Biochemist: The target is a DUF177 domain-containing protein from Campylobacterales: MKIEFRKLPTVKKDFSTSLLSVKFEGTFCKISSTLAKFETTLRGTIECACCRCSETDTLDLDETFDFLVSDRVHKNEESEDLIIELNNDIIDFDEIIQSEVASFQSEYYLCDTCKENNEDFEKEF

The starting binder is a nanobody, numbered sequentially along its chain: EVQLVESGGGLVQPGGSLRLSCAASGVTYSSYVMGWFRQAPGKGREFVATHTPIGNSYRTNYADSVKGRFTISRDNAGNSVYLQMNSLRAEDTAVYYCLFLELAPPGSLSYPAYWGQGTQVTVSS

This is the structural model for those sequences.
């Protein structure tokens, strides 16, 4: 799902979309001429390869994901919020899902079996 | 095929600094999550930091144990990721591994992971 930044409402609007096994839901609205606020959840399942044994593992996603979107380079030193700077004023929801899933996957790399062994095994690819 | 080579490890005194580098070869024109993990003797591999592309921006995440002391950065032109480690402590002693997650193709949630061979960091008086 894609939406133009300039078409975002100033009153909160509900949205629901999915990419494969992940559901991305919440609200969005403009909070200024250059910023929009998203209050969202990501829910579903994803596949990760264990960094030790390379076997596919399934992880459950149930995350609150709140962020800002900007149509330009934006500096906000008063906030620790994530600000996503857009390409060509397009909000690509699939790209946002992909990025958040990748961030989550990048923090998880041992399957249950490898965690229990707590030993080095052959290198993974 | 993507191959990763870490460098910059070594022996340093507590309170010292090191800068780790990881260079990739065989990369595609895909976007990558870039990150660092570490493994201390007798422990499992643990997350240190990630640098994730999203829109025209990047998201950084740090393990709580390194926040304020470590800084992750990247050089897309050189397909490299860096870890600046300041105020080093004995508990930072570990083999440090870099990670690249390939963010392709669009509409996929299954991201190939590539790991380096590791570089030893030893913090000792």
């Amino acid at each position: 799902m894609k939406i133009e930044f300039r078409k975002l409402p100033t009153v909160k609007k509900d949205f629901s979309t999915s990419l494969l096994s992940v559901k991305f839901e919440g609200t969005f609205c403009k909070i200024s001429s250059t910023l929009a606020k998203f209050e969202t959840t990501l829910r579903g399942t994803i596949e990760c390869a264990c960094c030790r044994c390379s076997e596919t593992d399934t992880l459950d996603l149930d995350e609150t994901f709140d962020f800002l979107v900007s149509d330009r380079v934006h500096k906000n030193e008063e906030s620790e919020d994530l600000i996503i700077e857009l390409n060509n004023d397009i909000i690509d929801f699939d790209e946002i899902i992909q990025s958040e899933v990748a961030s989550f996957q990048s923090e998880y790399y041992l399957c249950d079996t490898c965690k229990e062994n707590n030993e080095d095994f052959e290198k993974e690819f | 095929e993507v191959q990763l080579v870490e460098s910059g490890g070594g022996l340093v005194q507590p309170g010292g600094s090191l800068r780790l580098s990881c260079a990739a070869s065989g990369v595609t024109y895909s976007s990558y999550v870039m990150g660092w993990f570490r493994q201390a003797p007798g422990k499992g591999r643990e997350f240190v930091a990630t640098h994730t592309p999203i829109g025209n921006s990047y998201r950084t995440n740090y393990a709580d144990s390194v926040k304020g002391r470590f800084t992750i950065s990247r050089d897309n032109a050189g397909n490299s990721v860096y870890l600046q480690m300041n105020s080093l402590r004995a508990e930072d002693t570990a083999v440090y591994y870099c990670l690249f997650l390939e963010l392709a193709p669009p509409g996929s949630l299954s991201y190939p992971a590539y790991w380096g061979q590791g570089t030893q960091v030893t913090v000792s008086s």

Structural biologist: All the structures and binding effects we discuss are computed predictions, not measurements.

Biochemist: Does Y111R, in the binder's CDR3, strengthen binding?

Structural biologist: No, predicted binding gets weaker. Y111 rests against A102 and Q105 on a target helix and hydrogen-bonds to the backbone of target Q98. Arginine makes no lasting contact, suggesting that a flexible, charged chain cannot replace the ring. The starting design remains the parent.

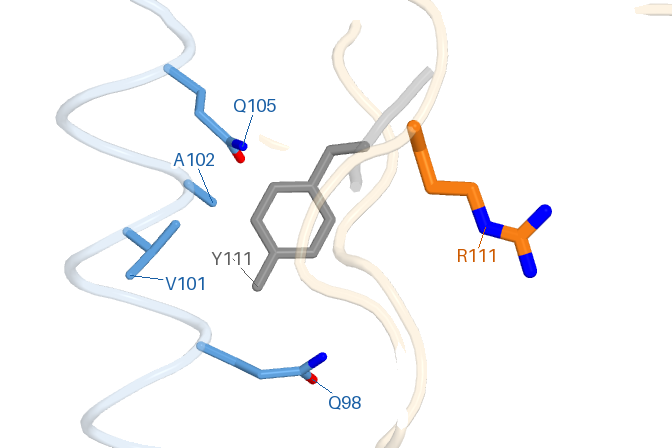
Y111R beside target Q98, V101, A102 and Q105, with the old side chain gray, the new one orange and target residues blue. Here and below, any dashes link polar atoms that lie close in one sampled model; the text goes by what most predictions agree on, which may be fewer bonds.

Biochemist: Can I order L101V, also in CDR3, without worrying about losing binding?

Structural biologist: Yes, binding is expected to hold steady. Leucine lies against target S106 and Y109, whereas the shorter valine only grazes S106. A new hydrogen bond from binder T52 to target S103 may compensate. The parent keeps leucine.

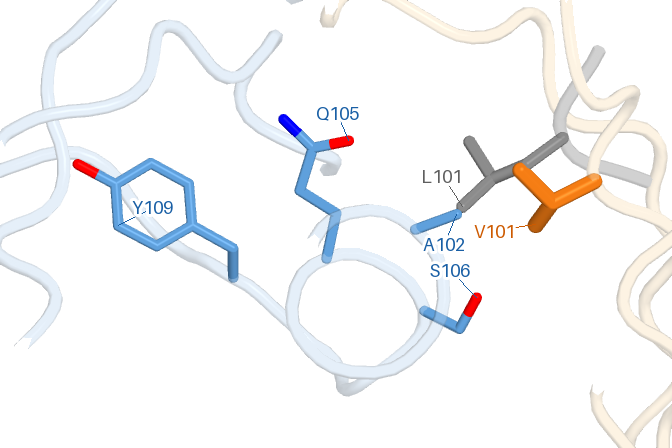
L101V with target A102, Q105, S106 and Y109.

Biochemist: True or false: Y111F would outperform the parent.

Structural biologist: True, it is predicted to bind better. Removing the hydroxyl costs the hydrogen bond, but the ring now sits against target Q98 and V101 as well as A102 and Q105. This patch seems to prefer a nonpolar ring. The variant becomes the parent.

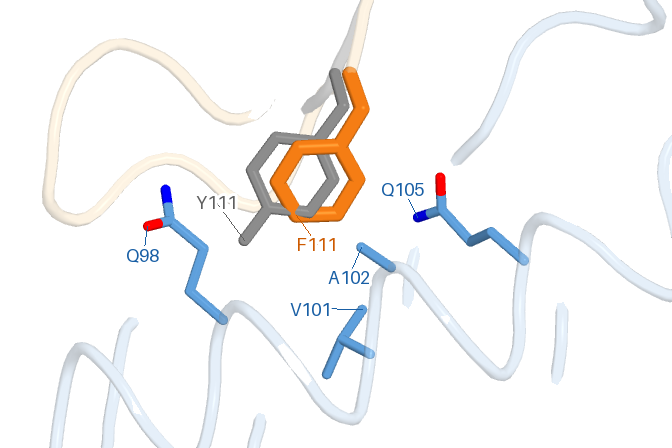
Y111F with target Q98, V101, A102 and Q105.

Biochemist: Does R59K+A104G strengthen binding?

Structural biologist: Yes, modelled binding strengthens. In CDR2, lysine preserves arginine's contact with target L82 and its salt bridge to E100. In CDR3, glycine only brushes target Q98, as alanine does, but neighbouring binder L103 gains a backbone hydrogen bond to Q98. Glycine's flexibility may let the loop settle, though neither change is tested alone. Both carry forward.

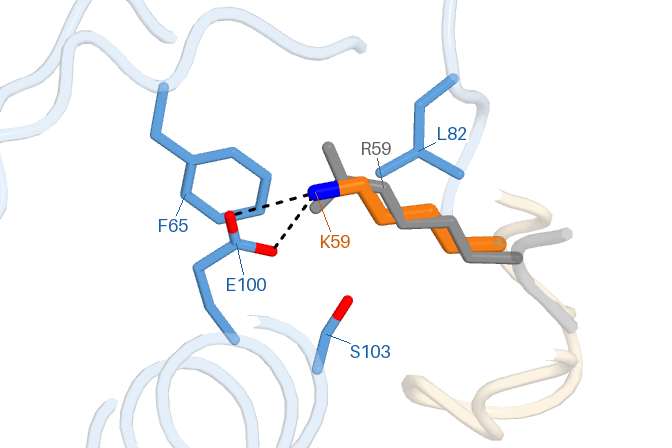
R59K with target F65, L82, E100 and S103.

Biochemist: Can I order L103D without losing binding?

Structural biologist: No, predicted binding drops. Binder residues 103 and 105 both lose their backbone hydrogen bonds to target Q98, and binder F111 leaves target V101. The new charge may unsettle CDR3, outweighing fresh contacts from binder Y32 and K59. Leucine stays.

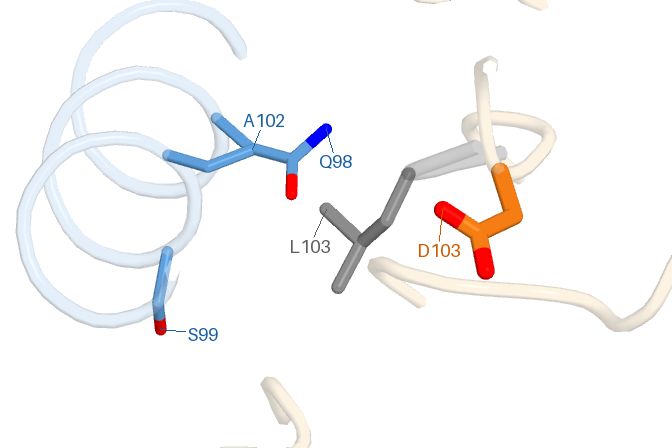
L103D with target Q98, S99 and A102.

Biochemist: True or false: the reversal F111Y would beat the current parent.

Structural biologist: False, it is predicted to underperform. Tyrosine regains its hydrogen bond to target Q98, and binder L109 gains one to target Q105, while binder L103 loses its own. The contacts alone don't explain the drop, but stripping water from the hydroxyl may cost more than its bond repays. Phenylalanine stays.

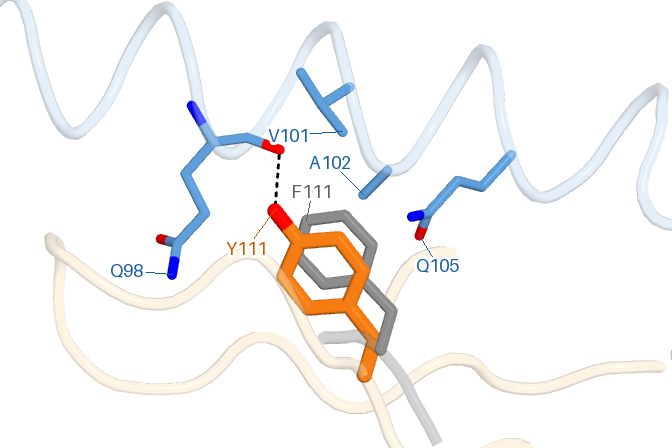
F111Y with target Q98, V101, A102 and Q105.

Biochemist: Does Y32F, in CDR1, strengthen binding?

Structural biologist: No, computed binding stays about the same, so the parent stands. Neither ring holds a stable contact with the target. Binder L103 loses its hydrogen bond to target Q98 here too, which suggests that bond alone is not decisive.

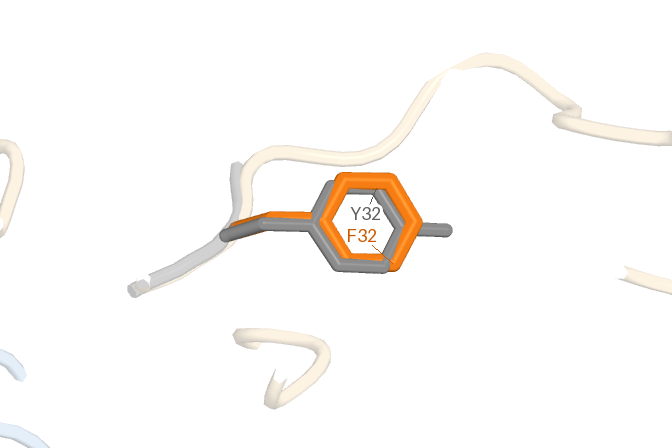
Y32F, with no target residue near enough to draw.

Biochemist: Can I order P112T without sacrificing binding?

Structural biologist: Yes, binding is predicted to hold. Neither residue engages the target at this CDR3 position, and nearby shifts appear to cancel. For example, binder L109 gains a backbone hydrogen bond to target Q105 but loses touch with V22. The parent keeps proline.

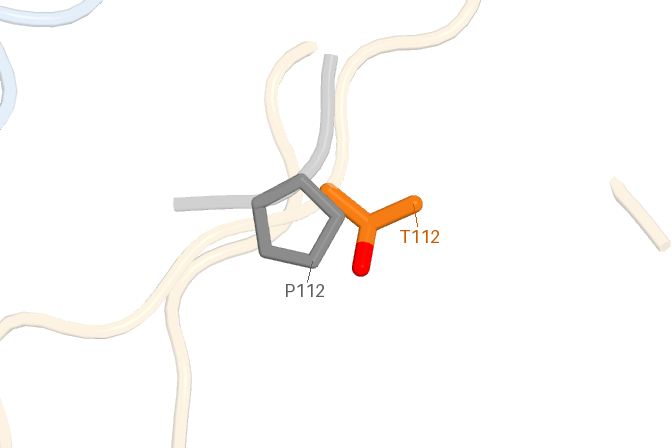
P112T, with no target residue in drawing range.

Biochemist: True or false: T52I, in CDR2, would outperform the parent.

Structural biologist: False, the two are predicted to tie. Both side chains are beta-branched and lean on target S99 and S103, so shape may matter more here than the hydroxyl. Binder V33 loses contact with target A102. Threonine stays.

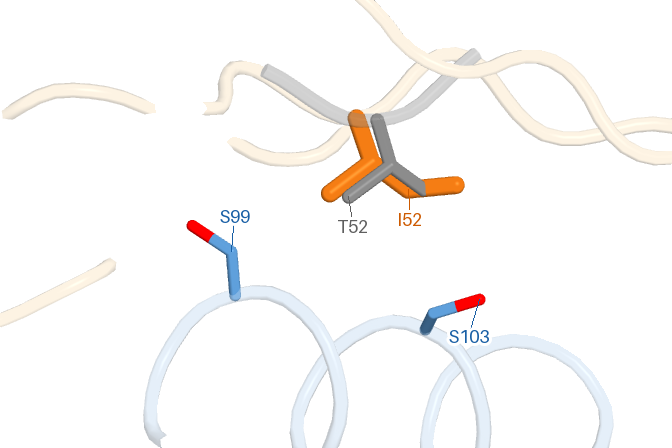
T52I with target S99 and S103.

Biochemist: Does S31N+F111Y strengthen binding?

Structural biologist: No, predicted binding weakens. Position 31 in CDR1 makes no persistent contact either way. Tyrosine again bonds to the backbone of target Q98, while binder L103 loses its hydrogen bond. Since F111Y alone weakens this same parent in the model, it is the likely cause. Neither change is kept.

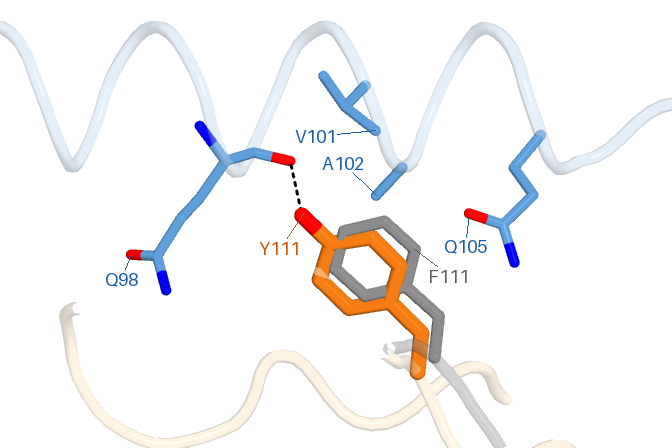
F111Y beside target Q98, V101, A102 and Q105.

Biochemist: Can I order T50S, in CDR2, without losing binding?

Structural biologist: Yes, binding is expected to improve. Threonine simply rests against target S106, whereas serine hydrogen-bonds to it. Dropping the methyl group probably frees the hydroxyl to face this small polar partner on the helix. This step gives the new parent.

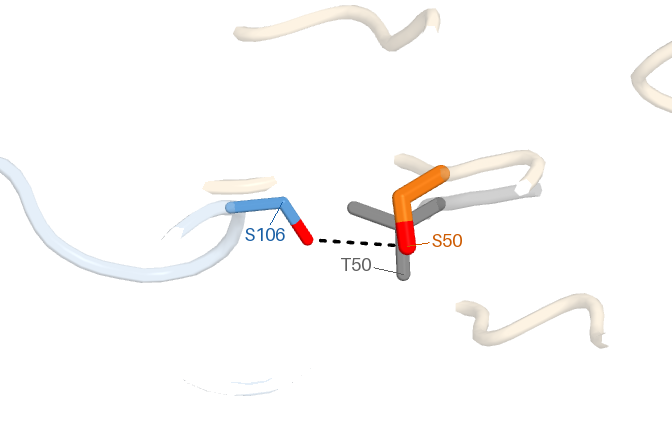
T50S with target S106.

Biochemist: True or false: K59R+L101Q would outperform that parent.

Structural biologist: False, it is predicted to bind far worse. Arginine keeps its contacts with target L82 and E100 and adds F65. Glutamine, however, only skims the helix where leucine fits against target Q105 and S106. The hydrogen bonds from binder S50 and L103 vanish, as does binder R45's packing against target Y109. Losing leucine's nonpolar bulk is a plausible cause, but this step cannot separate the changes. Both are dropped.

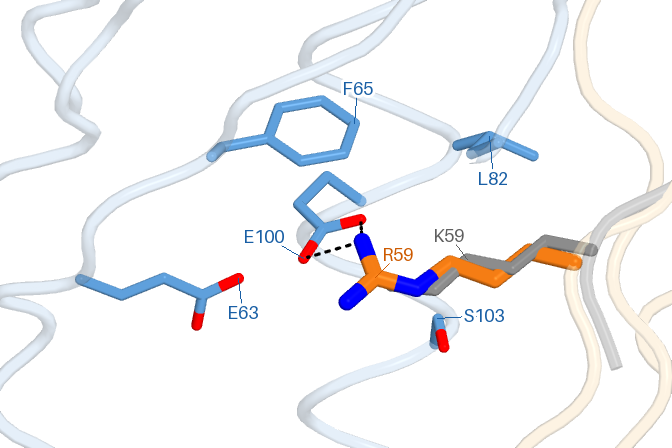
K59R with target E63, F65, L82, E100 and S103.

Biochemist: Does A113S, in CDR3, strengthen binding?

Structural biologist: No, modelled binding is about the same. Alanine has no regular partner on the target, and the added hydroxyl finds none. The parent is unchanged.

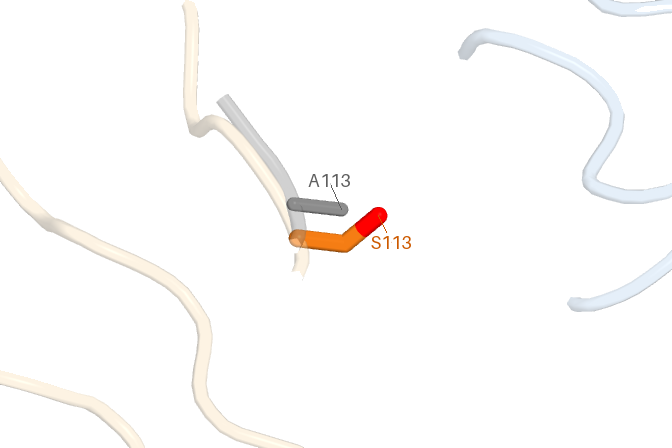
A113S, with no target residue close enough to show.

Biochemist: Can I order S30D, in CDR1, without worry?

Structural biologist: Yes, predicted binding holds steady. Neither side chain keeps contact with the target. A backbone hydrogen bond appears between binder G44 and target E122, without evident benefit. Serine stays.

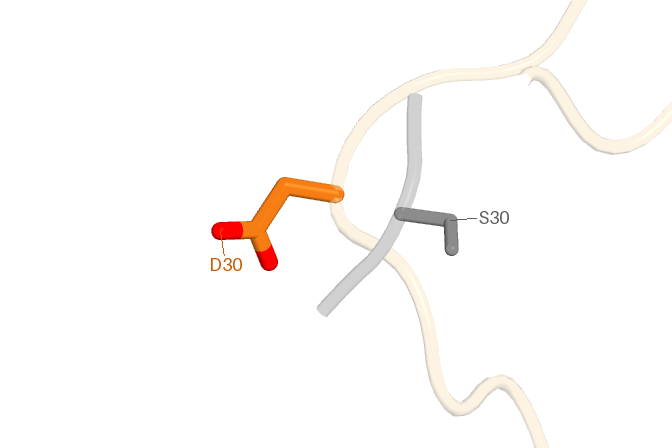
S30D, with the old binder overlaid on the new pose and no target residue near enough to draw.

Biochemist: True or false: P53V, in CDR2, would outperform the parent.

Structural biologist: False, it is expected to underperform. The backbone hydrogen bond to target S99 survives, and binder L103 even gains contacts with target Q98 and A102, so the contacts don't explain the loss. Proline may help hold the loop in shape, and it stays.

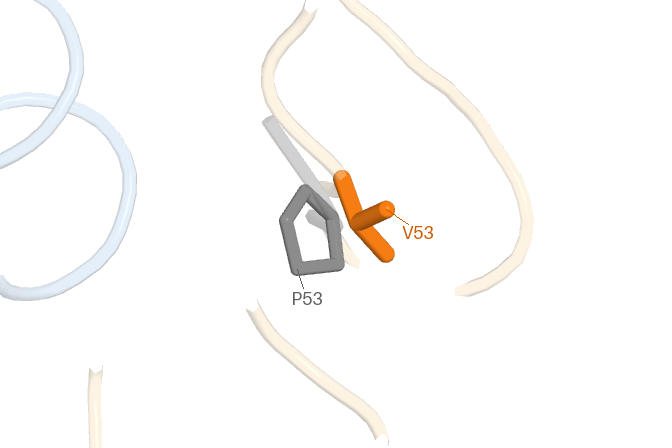
P53V, with no target residue close enough to show.

Biochemist: Which design is best overall?

Structural biologist: The one carrying T50S+R59K+A104G+Y111F, which has a confidently modelled interface and is predicted to bind far better than the start: EVQLVESGGGLVQPGGSLRLSCAASGVTYSSYVMGWFRQAPGKGREFVASHTPIGNSYKTNYADSVKGRFTISRDNAGNSVYLQMNSLRAEDTAVYYCLFLELGPPGSLSFPAYWGQGTQVTVSS

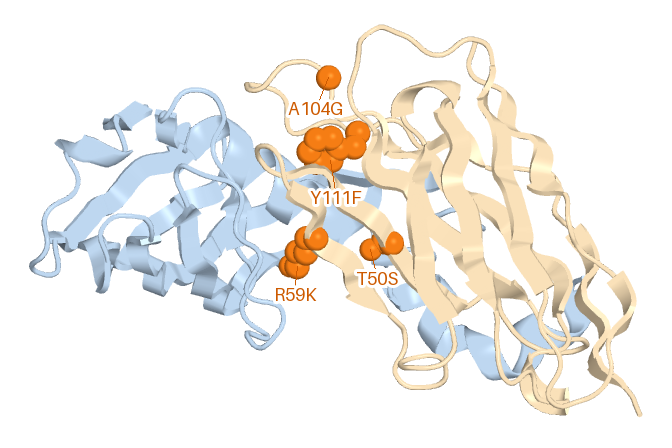
The whole final complex, with the target pale blue, the binder pale orange and side chains that differ from the start as orange spheres.

Biochemist: What does this target want from a binder?

Structural biologist: The predictions favor a close fit along the target helix from Q98 to E107. On the binder, that means a nonpolar aromatic ring at 111, a small hydroxyl at 50 facing target S106, and an aliphatic side chain at 101. A positive charge at 59 pairs with target E100, and lysine there is favored together with glycine at 104.

Other modelled contacts are not probed directly. Binder L109 meets a hydrophobic patch of target L19, L20, V22 and V101, and binder N56 and S57 hydrogen-bond to the target backbone around E85. Framework F37, R45, F47 and W115 together cover target E107 and Y109.

The predictions argue against arginine or tyrosine at binder 111, aspartate at 103, valine in place of P53, and especially K59R+L101Q. The changes tried at binder positions without lasting contacts, such as 30, 32, 112 and 113, bring no computed gain.